User: How can a helical minibinder grip a site made largely of β-strands, where greasy leucines lie among small hydroxyl side chains and polar backbone groups? The target is a ChrR-like cupin domain-containing protein.

Target: MPKIFPGLGALDLAAVTFEPFRHGVEIARLSGEGDKGETALLRYAPGASVPMHEHTGLETILVLSGSQSDDDGTYRAGDLVLNHPGSRHRVWSEEGCTVLISWAAPVRILGEG

Starting binder: SAERDFFDLMQEVLGLLVEVAEGGRSRREKRRLYRRARRAFRRYFRRHPDDVRLVRVARAIRRYIIALMRRLINA

Predicted structure:
């Protein structure tokens, strides 16, 4: 069951411009350029996925709405996920989700395997 | 810059949220972390009053993070 916090259920996303990032995934970049890390919003359409990837820097994910899954679990609104450098996973979202993501370095896509 | 300061703000407050979410801290310690998070947001808004886009996003994120921290403190 997704958890919705009253008064927090909707960011005003009308003030944020999303652009394509990957198939089924959009990004709204909030800060950061190049090699100094980035903070962004990611929006997954229902059924979207990201192939196996390796985190090259610390990545912090706060789920704002919907849910996001990897092989270790399913994370819902209010959950905080910390992905350490060197860790790998693939990610998907059955119902779709919006997350706040901050990463110190871009991930390296490894392919589905 | 406003964007660099926003990145630094998010790293700080997400780190504080992680500390509140971890076990082993007293309610008093969690409240101290909560006040630090509120102070970090207040400092950012004071320094960047004219950045309408980032301030709107930061304000929305603050509501979410602050409510989550309060819930974790009172759990």
């Amino acid at each position: 069951m997704p958890k919705i916090f009253p008064g927090l259920g909707a960011l005003d996303l009308a003030a944020v411009t999303f652009e394509p990032f990957r198939h089924g995934v959009e990004i709204a970049r909030l800060s950061g350029e190049g090699d100094k890390g980035e903070t962004a919003l990611l929006r997954y359409a229902p059924g979207a996925s990201v192939p196996m990837h390796e985190h090259t820097g610390l990545e912090t994910i706060l789920v704002l709405s919907g849910s996001q899954s990897d092989d270790d679990g399913t994370y819902r609104a209010g959950d905080l996920v910390l992905n350490h450098p060197g860790s790998r996973h693939r990610v998907w979202s059955e119902e779709g989700c919006t997350v706040l993501i901050s990463w110190a370095a871009p991930v390296r896509i490894l392919g589905e395997g | 810059s406003a964007e660099r300061d926003f990145f630094d703000l998010m790293q700080e407050v997400l780190g504080l949220l992680v500390e509140v979410a971890e076990g082993g801290r007293s309610r008093r310690e969690k409240r101290r972390l909560y006040r630090r998070a509120r102070r970090a947001f207040r400092r950012y808004f004071r320094r960047h009053p004219d950045d309408v886009r980032l301030v709107r996003v930061a304000r929305a994120i603050r509501r979410y993070i602050i409510a989550l921290m309060r819930r974790l403190i009172n759990a």

Model: It has to cover nonpolar surface without leaving buried polar groups unpaired. The starting binder meets the site with helices 1 and 3. All structures and binding outcomes here are computed, not measured. Each step is compared with the working design, meaning the best variant so far.

User: Would Phe7Ile with Arg63Pro in the binder be a gain or a loss for binding?

Model: A predicted loss, so the start remains the working design. Phe7 in helix 1 rests against target Gly37 and Glu38, while Arg63 in helix 3 only grazes target Gly7 and Leu8. The variant has no reliable placement. Losing the flat ring could hurt, as could putting proline in a helix, but this step cannot separate the two.

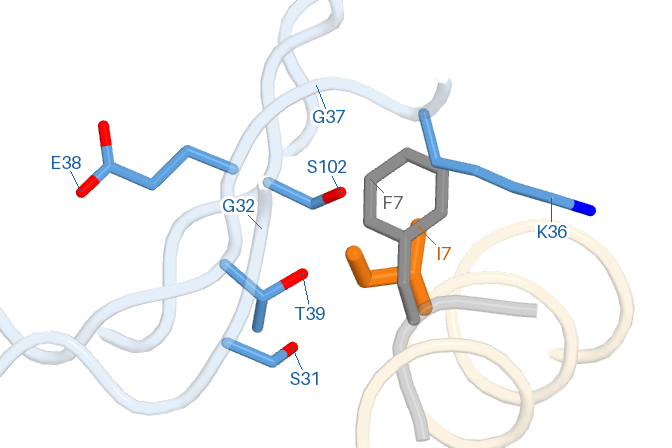
Phe7Ile near target Gly37 and Glu38, with the old side chain gray, the new one orange and target residues blue. Throughout, dashed lines are the polar contacts of just the one model drawn; some don't hold up in repeat predictions, and the text doesn't count them.

User: Indicate whether Val20Ala with Tyr64Val raises, lowers or preserves binding.

Model: It roughly preserves predicted binding, and neither substitution is kept. Position 20 in helix 1 has no consistent contact either way. Tyr64 in helix 3 touches target Phe5, Leu8, Leu62 and Leu64 and hydrogen-bonds to the backbone of target Val63 and Gly78. Valine retains only the Leu62 and Leu64 contacts. A new salt bridge from binder Arg56 to target Asp12 may compensate.

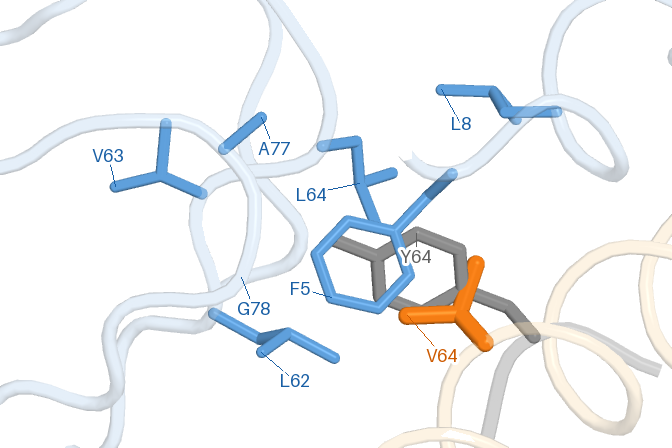
Tyr64Val among target Phe5, Leu8, Leu62 and Leu64.

User: I'm curious whether Val18Ala with Ala60Ser leaves the target bound more firmly.

Model: Yes, more firmly in the prediction, and both enter the working design. Position 18 in helix 1 trades target Leu80 for Leu82, while position 60 in helix 3 stays against target Leu11. Binder Phe7 also gains a backbone hydrogen bond to target Ser31. A smaller residue at 18 might let helix 1 settle better, though this step alone credits neither substitution.

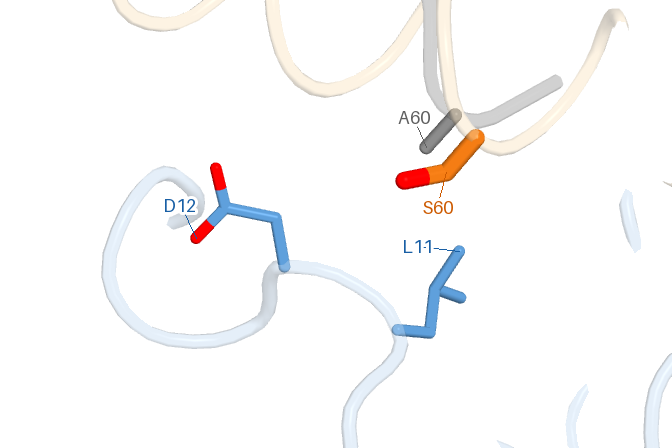
Ala60Ser beside target Leu11 and Asp12.

User: Any binding penalty from Leu14Ser?

Model: Yes, a large predicted penalty, so leucine stays. From helix 1, Leu14 nestles against target Thr60 and Leu100, both on strands. With serine, no convincing bound arrangement emerges. A short, polar side chain probably leaves this largely nonpolar patch uncovered.

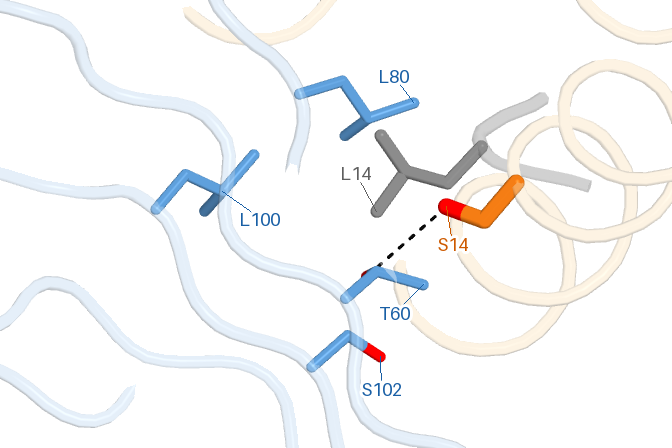
Leu14Ser facing target Thr60, Leu80, Leu100 and Ser102.

User: Would Phe6Val be a gain or a loss?

Model: A computed gain, and it is carried forward. Phe6 in helix 1 contacts target Leu30, Ser31 and Thr39. Valine keeps Leu30 and Ser31, while the backbone hydrogen bond between binder Phe7 and target Ser31 disappears. Those losses do not explain the improvement, though a compact side chain may fit this loop more easily.

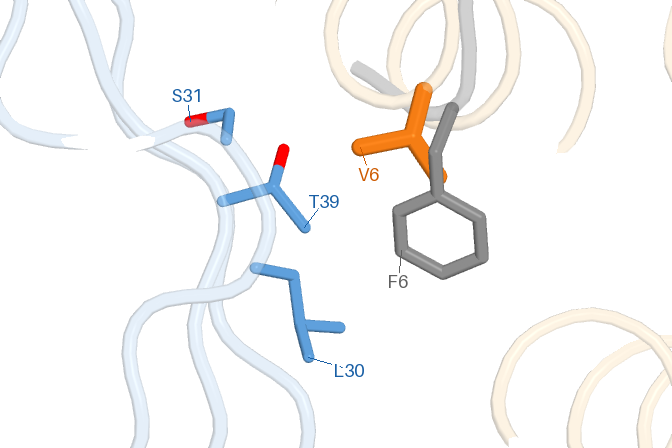
Phe6Val next to target Leu30, Ser31 and Thr39.

User: Does Tyr64Ala raise, lower or preserve binding?

Model: It lowers predicted binding sharply, so tyrosine stays. Tyr64 lies against target Leu8, Leu62 and Leu64 and bonds to the backbone of target Val63 and Gly78. The alanine variant cannot be placed with confidence. Since valine was tolerated earlier without those bonds, albeit in a different background, the position may chiefly need enough nonpolar bulk.

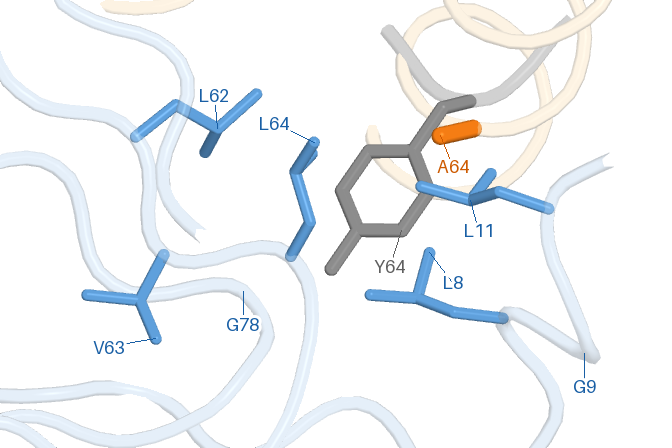
Tyr64Ala amid target Leu8, Leu62, Val63, Leu64 and Gly78.

User: Does Ala67Ile leave the target bound more firmly than the working design does?

Model: No, less firmly as modelled, and alanine stays. Ala67 in helix 3 just brushes target Leu8, and isoleucine finds no lasting contact despite its size. Binder Arg56 gains a salt bridge to target Asp12 and binder Tyr64 reaches target Phe5, but binder Arg53 loses a hydrogen bond to the backbone of target Ala15. These mixed changes give no clear cause.

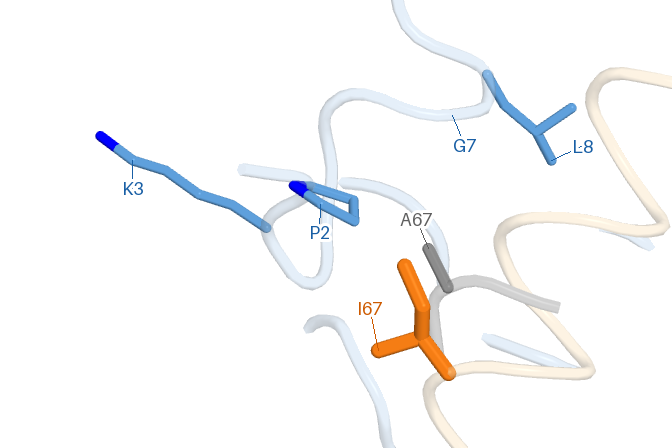
Ala67Ile near target Pro2, Lys3, Gly7 and Leu8.

User: Is there a binding penalty from Leu14Ala?

Model: Yes, a heavy one is predicted, and the substitution is dropped. In the working design, Leu14 touches target Thr60, Leu62 and Leu100; with alanine, the binder has no dependable position. Alanine is nonpolar and favors helices, which suggests that the missing ingredient is leucine's reach.

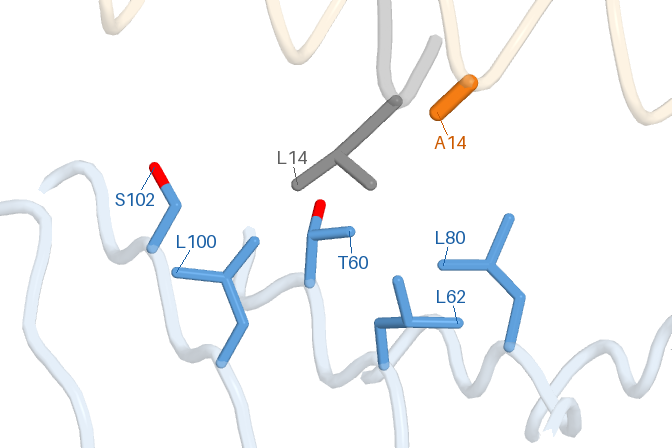
Leu14Ala opposite target Thr60, Leu62 and Leu100.

User: Would Leu14Gln with Ala67Trp be a gain or a loss?

Model: A large predicted loss, so neither is kept. Leu14's packing against target Thr60, Leu62 and Leu100 and Ala67's light touch on target Leu8 give way to an uncertain complex. Glutamine brings a polar amide to a greasy patch, and tryptophan may crowd its surroundings. Either or both could be responsible.

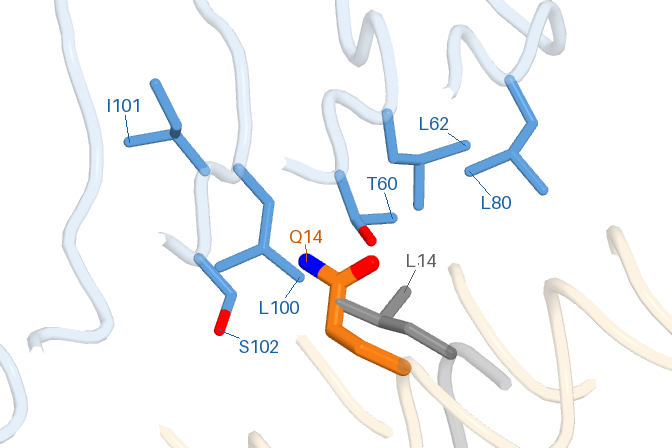
Leu14Gln by target Thr60, Leu62, Leu80 and Leu100.

User: Indicate whether Leu14Arg with Tyr64Phe raises, lowers or preserves binding.

Model: It lowers computed binding greatly, and the working design stands. No trustworthy arrangement remains to compare. Arginine would put a charge where Leu14 meets target Thr60, Leu62 and Leu100, while phenylalanine lacks the hydroxyl that Tyr64 can offer the target backbone. The other results at binder position 14 make arginine the likelier cause, but phenylalanine's own effect is unknown.

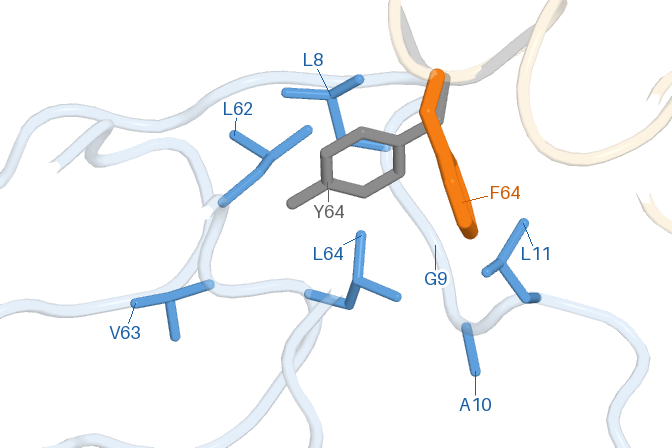
Tyr64Phe, laid onto the earlier design's pose, near target Leu8, Leu62, Val63 and Leu64.

User: I'm curious whether Ser60Ala leaves the target held more firmly.

Model: Yes, more firmly by prediction, so the working design returns to alanine here. Both side chains contact target Leu11, and a methyl group plausibly suits that leucine, and the helix, better than a hydroxyl does. The gain comes although binder Arg53 loses its bond to the backbone of target Ala15. It also suggests that Val18Ala drove the earlier paired improvement.

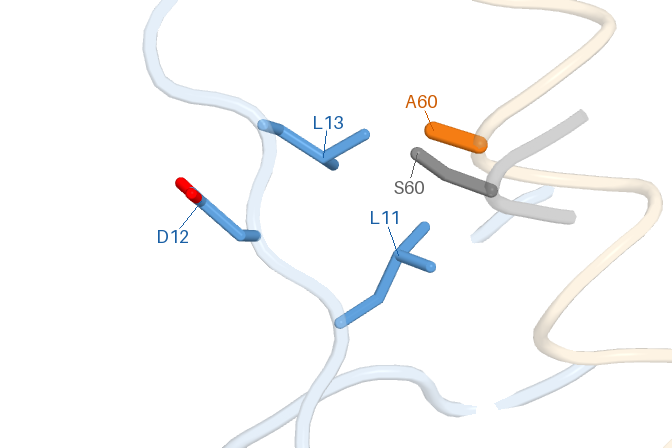
Ser60Ala alongside target Leu11, Asp12 and Leu13.

User: Any binding penalty from Phe7Leu?

Model: None is predicted, and no bonus either, so Phe7 stays. Leucine keeps the contacts with target Gly37 and Glu38 and adds Lys36. Binder Gln11 switches its hydrogen bond from target Ser102 to the backbone of target Lys36, and binder Val57 loses touch with target Leu30. An aromatic ring appears dispensable if another sizeable nonpolar group covers this stretch.

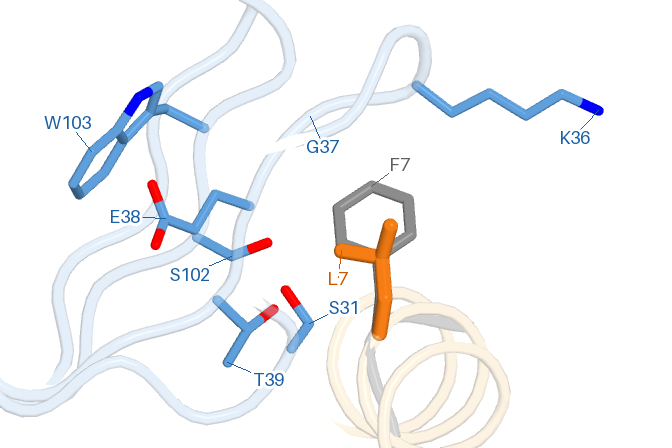
Phe7Leu beside target Lys36, Gly37 and Glu38.

User: Would Phe7Asn be a gain or a loss?

Model: A large loss in modelled binding, and it is set aside. In place of the ring's packing against target Gly37 and Glu38, asparagine touches target Ser31 and hydrogen-bonds to the backbone of target Gly37 and Thr39, as well as to the Thr39 side chain. The binder shifts, and its Glu3 and Val6 come off target Ser31. The new bonds, which must compete with water, apparently cannot repay the lost packing.

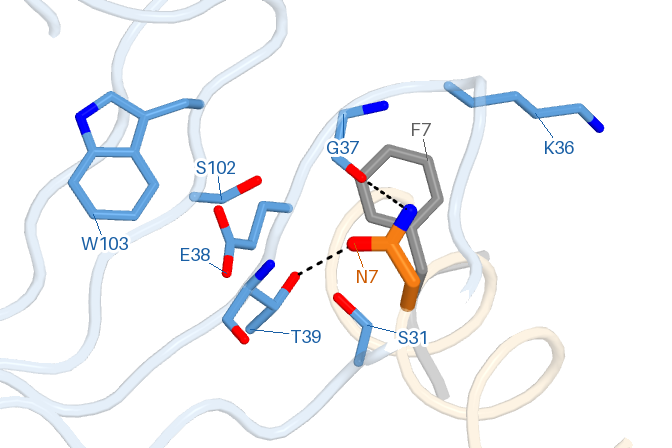
Phe7Asn near target Ser31, Gly37, Glu38 and Thr39.

User: Does Glu22Asp raise, lower or preserve binding?

Model: It preserves predicted binding, leaving the working design unchanged. Position 22 lies in a binder loop, and neither residue makes a persistent contact with the target. Shortening the side chain while keeping its charge probably changes little at the interface.

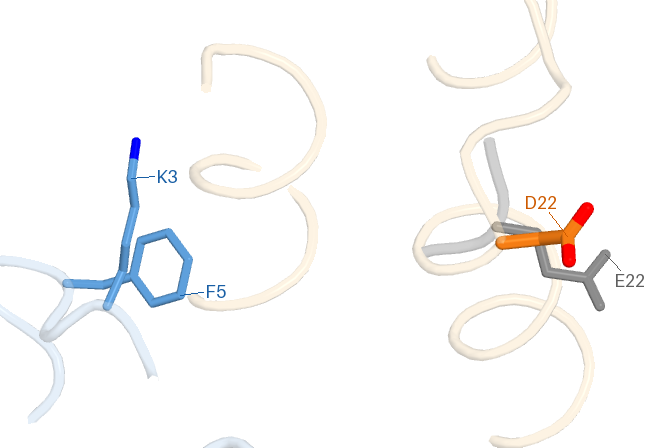
Glu22Asp with target Lys3 and Phe5.

User: Does Phe7Ser leave the target bound more firmly?

Model: No, far less firmly according to the prediction, so phenylalanine remains. Its ring covers target Gly37 and Glu38, whereas the serine variant finds no well-defined seat. Together with the asparagine and leucine results, this suggests that the spot needs nonpolar cover, perhaps because glycine leaves room for a broad side chain to lie close.

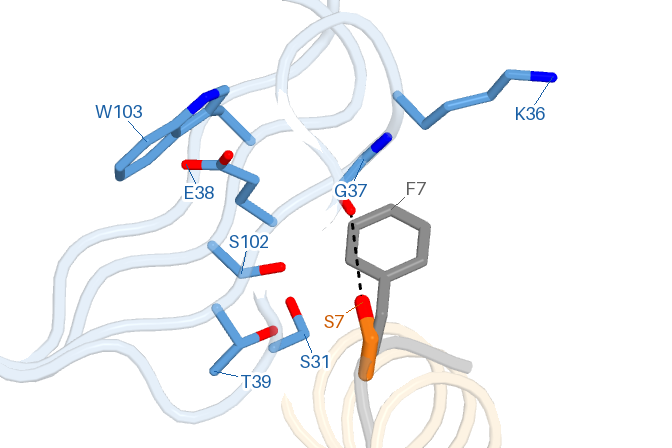
Phe7Ser facing target Lys36, Gly37, Glu38 and Thr39.

User: Any binding penalty from Met10Ala?

Model: Yes, a computed penalty, and methionine stays. Position 10 in helix 1 contacts target Thr39 with either side chain, so no lost partner explains the result. Methionine's long, flexible chain may simply fill the space over the strand more completely.

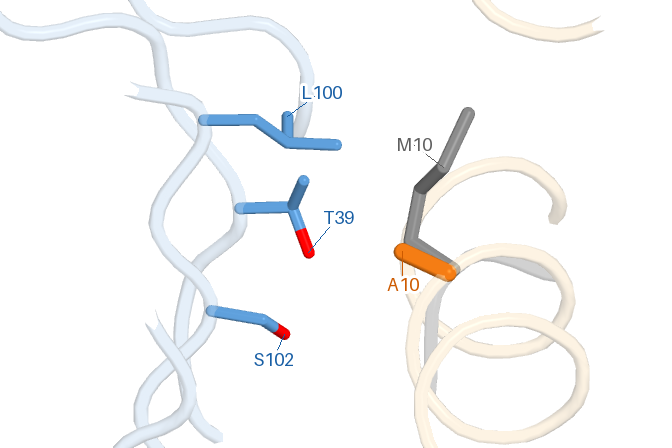
Met10Ala opposite target Thr39, Leu100 and Ser102.

User: Would Leu14Tyr be a gain or a loss?

Model: A large predicted loss, so Leu14 is retained. Leucine fits against target Thr60, Leu62 and Leu100, while tyrosine yields no credible docked structure. Its rigid ring and hydroxyl are probably too bulky or too polar for that space. With smaller residues also faring badly, the position seems to select for both size and hydrophobicity.

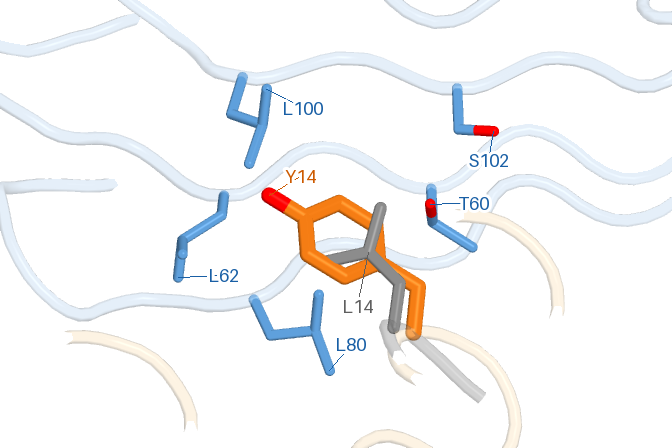
Leu14Tyr among target Thr60, Leu62, Leu80 and Leu100.

User: Which design ranks best overall?

Model: The one carrying Phe6Val and Val18Ala, with position 60 back at alanine. It is predicted to bind far better than the start, and its interface is modelled with confidence.

Final binder: SAERDVFDLMQEVLGLLAEVAEGGRSRREKRRLYRRARRAFRRYFRRHPDDVRLVRVARAIRRYIIALMRRLINA

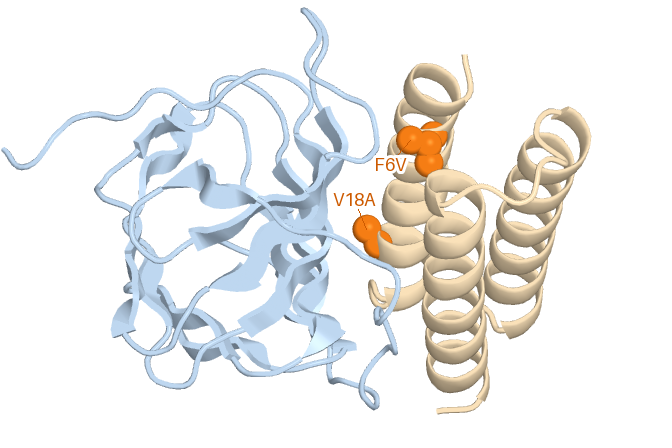
The final complex, with the target pale blue, the binder pale orange and the side chains changed by Phe6Val and Val18Ala as orange spheres.

User: What does this target want from a binder?

Model: The predictions favor a nonpolar face of closely matched side chains. On helix 1, that means leucine at 14 against target Thr60, Leu62 and Leu100, phenylalanine or leucine at 7 over target Gly37 and Glu38, and methionine rather than alanine at 10 by target Thr39. Smaller residues are favored on either side: valine at 6 and, by inference, alanine at 18. Binder Gln11 adds a hydrogen bond to target Ser102.

On helix 3, they favor alanine over serine at 60, beside target Leu11, and nonpolar bulk at 64 against target Leu62 and Leu64. Tyrosine there also bonds to the target backbone, although valine is tolerated in one paired substitution.

They disfavor small, polar, charged or oversized residues at binder position 14, small polar ones at 7, alanine at 64 and isoleucine at 67. Extra hydrogen bonds are not expected to help when they come at the cost of well-fitted packing.